The target is a DUF4242 domain-containing protein from Actinomadura, possibly a single domain of a longer chain. The binder is a nanobody, and both chains are numbered sequentially.

Target: MPRYLVQRNFADGLFIPVDADGAKACLDVVEENAKHGVTWVHSYVSPDKSVSYCIYDGPSPAAIREAAQAANLPADQITEVSVLDPYFYH

Starting nanobody: QVQLVESGGGLVQAGDSLRLSCAASGRTSIMIEMGWFRQAPGKERERVASIAIYTGRTDYADSVKGRFTISRDNAKRTLYLQMNTLKPEDTAVYYCAARFLSGKEYWGQGTQVTVSS

The two are predicted to dock like this:
């Protein structure tokens, strides 16, 4: 399964409450992604919440764009990537 | 694109009740919160009530606690504000708003509520 880095820009700031509402919203995003064969690995979010860098496994950039549209999330740049992990070389 | 359309405003007397509705249409998935705001002439817009979409948790401005009730019908994609024991100071344009995971906010055009003595 190819791996992608998805950059998302949030003009108004990513809004994920740190509570049950945020948790349920994230689960709903995961369920929506699964309909497109897209699996969320993890994300990095800037301190001001203006940008995220999300790591996804999926069949194509088109599948990632469809999943993002269905979740009302931006997908401003999608780049195929590989893992480089220091423990891999030991 | 999301559209919010308010209805149910009008002219009523102090002590009366009124129910506002807000119909949401378009792409509404992964909405986090909806709410009612109001703006009286010469004043800043203020939050009246809000509801979290997933848990249903509500929050109210102190000035309306015990008199106003926010609710939502998920099947109809409609937000309500039940306003009881209306006072002249409740006179304002009432706006429906929705906030999404992306941080994006959508607002309705507003509906006028006028409370006379």
């Amino acid at each position: 399964m190819p791996r992608y880095l998805v950059q998302r820009n949030f003009a108004d700031g990513l809004f994920i409450p740190v509570d049950a509402d945020g948790a349920k919203a994230c689960l709903d995003v995961v369920e929506e992604n699964a309909k497109h064969g897209v699996t969320w690995v993890h994300s990095y979010v800037s301190p001001d919440k203006s940008v995220s860098y999300c790591i996804y496994d999926g069949p194509s950039p088109a599948a990632i764009r469809e999943a993002a549209q269905a979740a009302n999330l931006p997908a401003d740049q999608i780049t195929e990537v590989s893992v480089l992990d220091p423990y891999f070389y030991h | 694109q999301v559209q919010l359309v308010e209805s149910g405003g009008g002219l009523v007397q102090a002590g009366d009740s009124l129910r506002l509705s807000c119909a949401a249409s378009g792409r509404t998935s992964i909405m986090i919160e909806m709410g009612w705001f109001r703006q009286a002439p010469g004043k800043e817009r203020e939050r009246v009530a809000s509801i979290a979409i997933y848990t249903g948790r509500t929050d109210y401005a102190d000035s309306v606690k015990g008199r106003f009730t926010i609710s939502r019908d998920n099947a109809k994609r409609t937000l309500y504000l039940q306003m009881n024991t209306l006072k002249p100071e409740d006179t304002a344009v009432y706006y429906c708003a929705a906030r999404f995971l992306s941080g994006k906010e959508y607002w309705g055009q507003g509906t006028q509520v006028t409370v006379s003595s």

The site spans a target loop (F10 to D19), the helix after it (A20 to K35), and a second helix end and loop (Q69 to P74). All structures and binding outcomes here are computed by a model, not measured. Each trial alters the baseline, the best design so far. Changed residues always belong to the binder.

## Trial 1: Y54F and G103A

In CDR2, Y54 lies against target K24, A25 and D28 and hydrogen-bonds to D28. In CDR3, G103 grazes target D12, G13 and F15. Predicted affinity falls sharply. The model cannot place the variant reliably, so either the lost hydroxyl or the added methyl could be responsible.

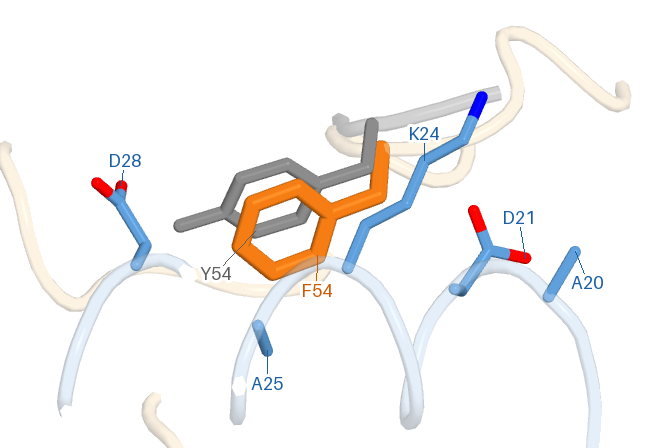
Y54F laid onto the baseline's pose near target K24, A25 and D28, with the old side chain gray, the new one orange and target residues blue. Here and below, any dashes link polar atoms that lie close in one sampled model; the description keeps to bonds found in a majority of the models.

## Trial 2: Y54F and G103E

Y54 again loses the hydroxyl that bonds to target D28, while G103, beside target D12, becomes acidic. Predicted binding is far weaker, again without a dependable pose. Repulsion from D12 is possible, but the changes cannot be separated.

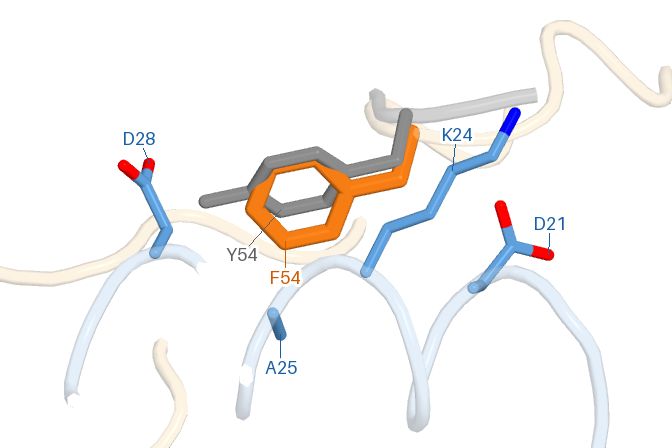
Y54F laid onto the baseline's pose near target D21, K24, A25 and D28.

## Trial 3: S29R

S29, in CDR1, hydrogen-bonds through its backbone to target N72. With arginine, the modelled interface improves. R29 keeps that bond and forms salt bridges with target D28 and E32, which probably outweigh the nearby positive charge of K35. S29R enters the baseline.

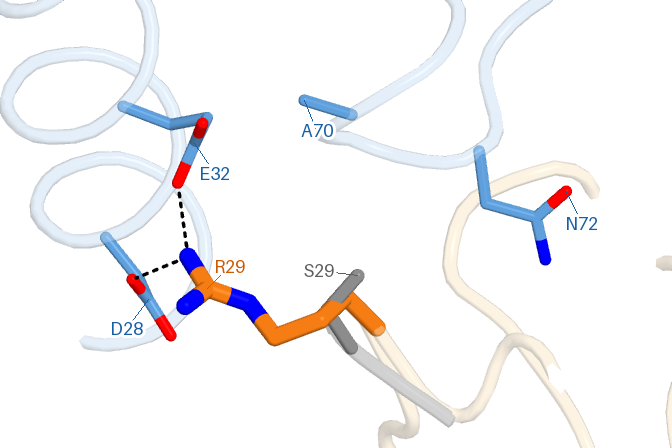
S29R with target D28, E32, A70 and N72.

## Trial 4: I32W and A52N

I32 rests on target F15 and P17, and A52 only brushes target D21. Predicted binding is greatly reduced, and no credible pose emerges. Tryptophan may be too bulky here, though the asparagine could also contribute.

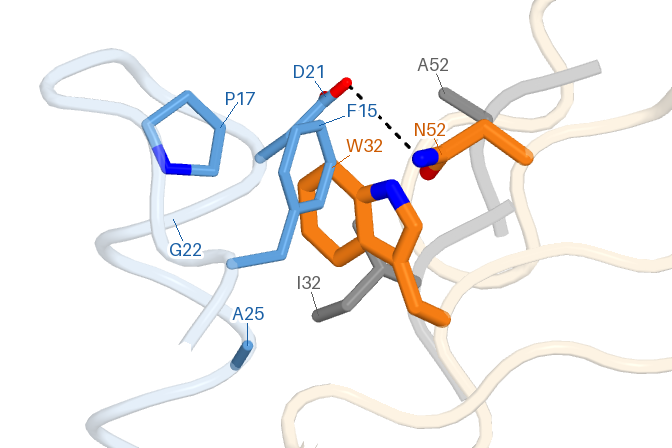
I32W and A52N with target F15, P17 and D21.

## Trial 5: Y54L

Leucine replaces the tyrosine that covers target K24, A25 and D28. This change is expected to hurt badly. The binding position becomes uncertain, suggesting that a branched hydrophobic side chain cannot replace the flat ring and its hydroxyl.

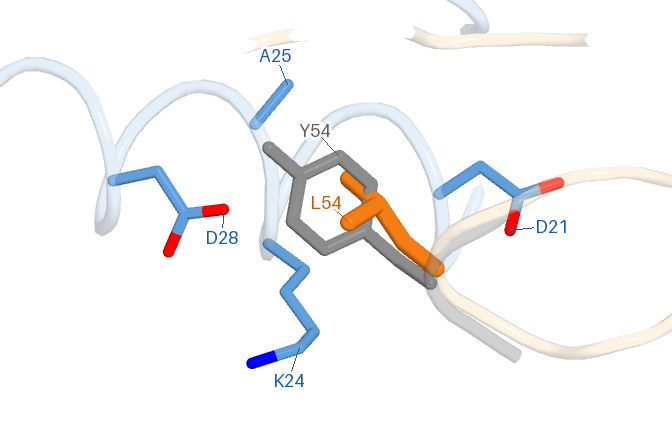
Y54L with target K24, A25 and D28.

## Trial 6: L101Y

L101, in CDR3, contacts target L14, I16 and L73 and makes a backbone-to-backbone hydrogen bond with F15. Predicted affinity falls steeply. Y101 keeps the bond and reaches target C26 and V29, but leaves L14. This hydrophobic pocket may accommodate a long, polar-tipped ring poorly.

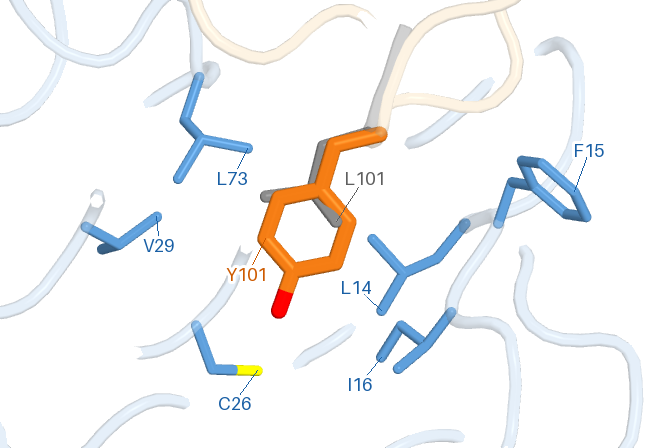
L101Y with target L14, F15, I16, C26, V29 and L73.

## Trial 7: Y54D and F100M

Y54 packs along the target helix and bonds to D28, while F100 lightly touches target F15 and N72. Predicted binding is weaker. M100 settles against N72, but D54 retains packing only with K24 and puts a negative charge near D28. That repulsion is a plausible cause, though it is not isolated.

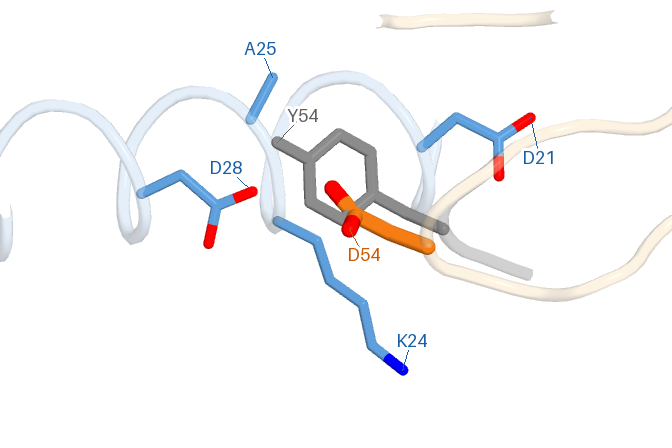
Y54D with target D21, K24, A25 and D28.

## Trial 8: R27Y and R29S

In CDR1, R27 touches target Q69 and hydrogen-bonds to its backbone, and R29 pairs with target D28 and E32. The modelled interface deteriorates severely. Y27 finds no lasting contact, and S29 merely leans on N72. Losing both arginines' polar interactions probably explains the drop.

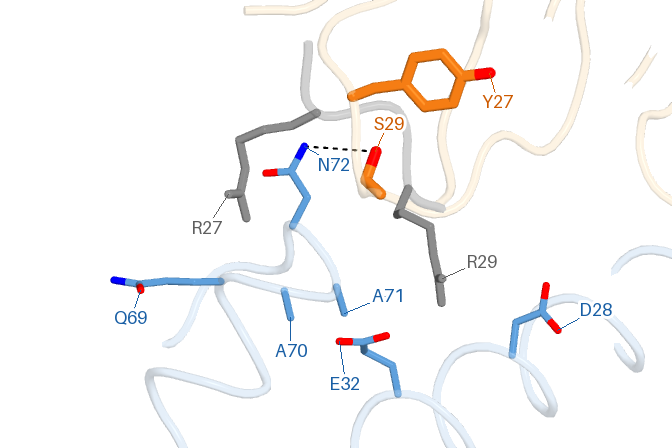
R27Y and R29S with target D28, E32, Q69 and N72.

## Trial 9: A52R and I53T

A52 skims target D21, and I53 has no consistent contact. Predicted affinity rises. R52 packs against target P17 and D21 and forms salt bridges with D19 and D21, while binder R57 gives up its bridge to D21. T53 hardly reaches the target, so charge pairing by R52 is the likelier explanation, although neither change is tested alone. Both are carried forward.

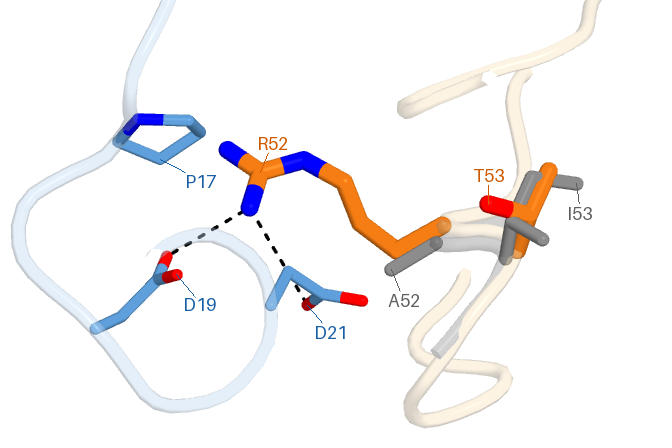
A52R and I53T with target P17, D19 and D21.

## Trial 10: T28N and T55R

T28 grazes target N72. T55 sits against target A20 and D21, bonding to D21 through both side chain and backbone. Predicted binding is much weaker. N28 makes no stable contact, R55 loses the side-chain bond, and binder R29 loses its bridge to D28. A positive charge near an acid evidently guarantees no salt bridge, perhaps because arginine overshoots where threonine fits.

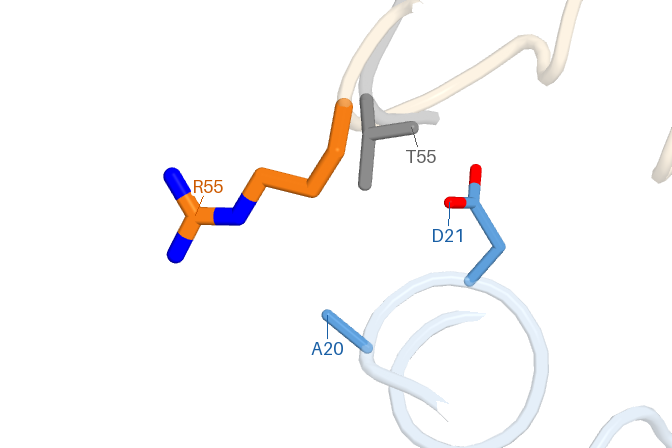
T55R with target A20 and D21.

## Trial 11: T55F and S102R

T55 hydrogen-bonds to target D21, and S102 lies against target F10. Together the changes are expected to hurt greatly, and the model settles on no trustworthy pose. Each replaces a small hydroxyl-bearing residue with a large one, so crowding at either position is plausible.

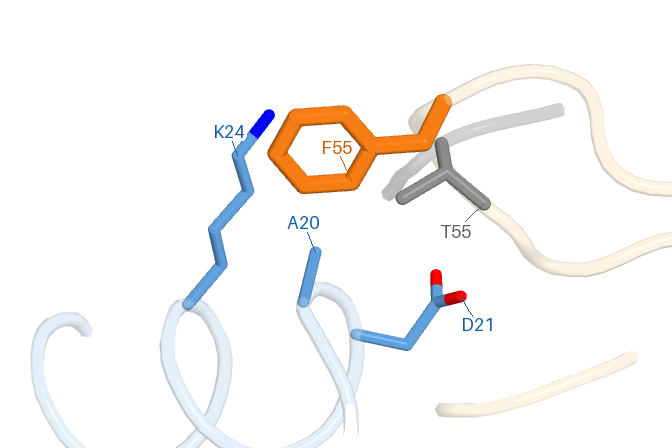
T55F laid onto the baseline's pose near target A20, D21 and K24.

## Trial 12: S102Y

Tyrosine replaces the serine beside target F10. Predicted affinity drops a long way. Y102 touches F10, L14, L73 and P74 and bonds to the backbone of N72, but binder R27 loses its bond to N72 and binder I30 leaves D28 and V29. The ring may gain its contacts by disturbing how the binder sits.

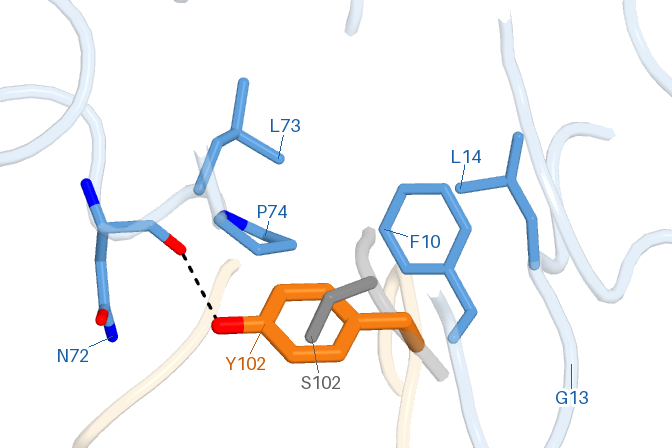
S102Y with target F10, L14, N72, L73 and P74.

## Trial 13: I32H and L101I

I32 contacts target F15 and P17, and L101 contacts target I16 and L73. Predicted binding is strongly reduced. Both replacements keep those partners, and H32 adds D21, while binder R52 leaves P17 and binder Y54 leaves D21. These modest shifts do not readily explain so large a loss.

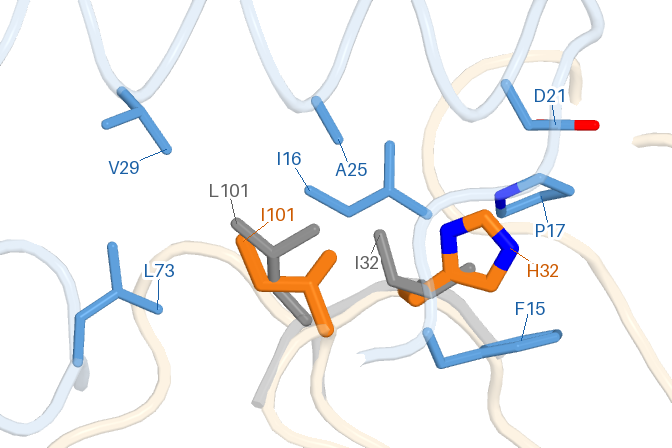
I32H and L101I with target F15, I16, P17, D21 and L73.

## Trial 14: Y54F

Y54 now packs against target D21, K24, A25 and D28, with its hydroxyl bonded to D28. With phenylalanine, predicted binding is weaker. F54 preserves the packing but lacks that bond, which points to a real role for the hydroxyl. The larger losses in trials 1 and 2 suggest a cost from changing G103 too, though their baseline differed.

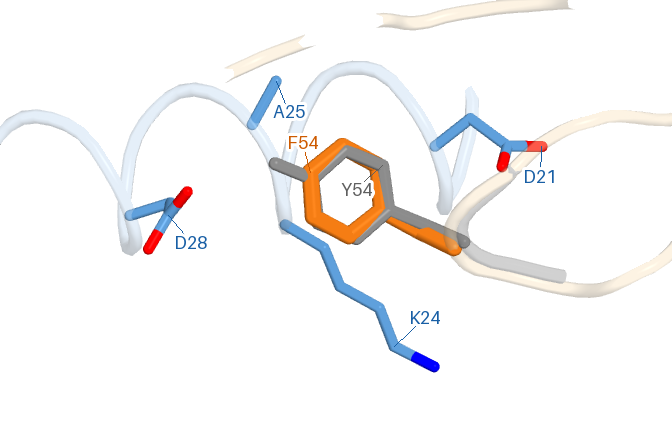
Y54F with target D21, K24, A25 and D28.

## Trial 15: R99K and S102T

In CDR3, R99 lies against target F15 and S102 against target F10. Predicted binding is improved. K99 and T102 keep the same partners, while binder R29 gains packing with E32 and A71 and a bond to the backbone of A70, and other CDR1 contacts lapse. A subtle reseating may be responsible, but neither change can be credited alone. Both join the baseline.

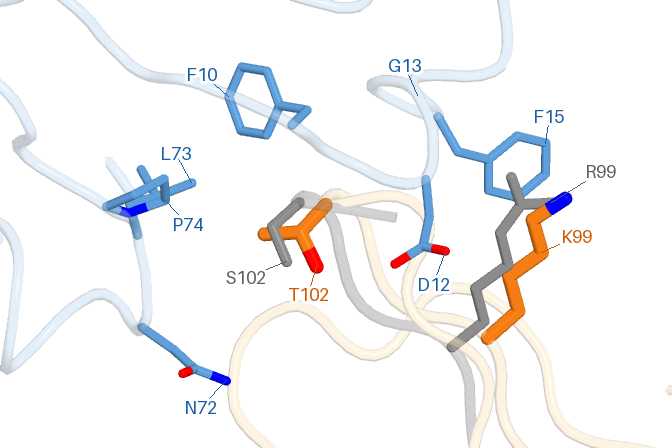
R99K and S102T with target F10 and F15.

## Trial 16: K99F and G103Y

K99 touches target F15, and G103 sits at the edge of target D12, G13 and F15. The modelled interface deteriorates drastically, leaving no reliable pose. Every variant replacing G103 has fared this way, suggesting a need for glycine's small size or flexibility, but each also carries another change.

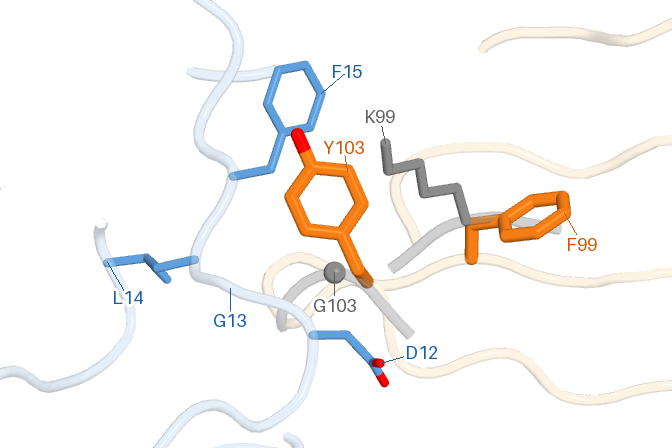
K99F and G103Y with target D12, G13, L14 and F15.

## Trial 17: R29G and T102S

R29 bridges to target D28 and E32 and contacts A70, A71 and N72, while T102 rests on target F10. Predicted affinity falls. S102 still touches F10, but G29 only brushes A71 and N72. The lost salt bridges are the likely cause, consistent with trial 3.

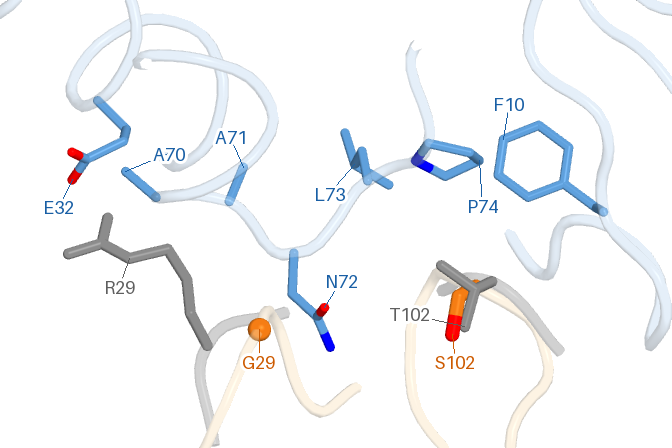
R29G and T102S with target F10, E32, A70, A71 and N72.

## What the target favors

The best design comes from trial 15 and carries S29R, A52R, I53T, R99K and S102T. Its modelled interface is confident, and its predicted binding is far stronger than the starting nanobody's.

Final nanobody: QVQLVESGGGLVQAGDSLRLSCAASGRTRIMIEMGWFRQAPGKERERVASIRTYTGRTDYADSVKGRFTISRDNAKRTLYLQMNTLKPEDTAVYYCAAKFLTGKEYWGQGTQVTVSS

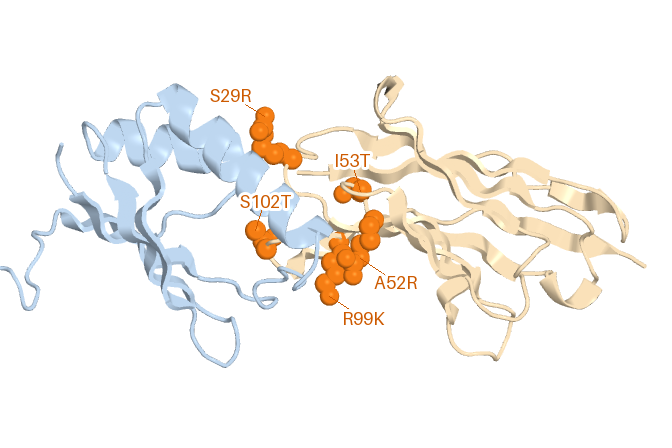
The final complex, with the target pale blue, the binder pale orange and side chains that differ from the start as orange spheres.

The predictions favor positive side chains that reach the target's acids: binder R29 for D28 and E32, and R52 for D19 and D21, with R57 also at D19. Along the target helix they favor tyrosine at binder position 54, supplying a ring and a hydroxyl for D28, and a compact hydrogen-bonding threonine at 55 for D21. Binder R27 holds the backbone of target Q69.

At the target's hydrophobic loop, the predictions favor moderate size: binder I32 on F15 and P17, K99 on F15, L101 against L14 and I16 with its backbone bonded to F15, and a small residue such as threonine at 102 beside F10. They argue against tyrosine at 101 or 102 and against giving up Y54 or R29. Less certainly, since the changes came in pairs, they disfavor bulk at 32 or 55 and any replacement of G103.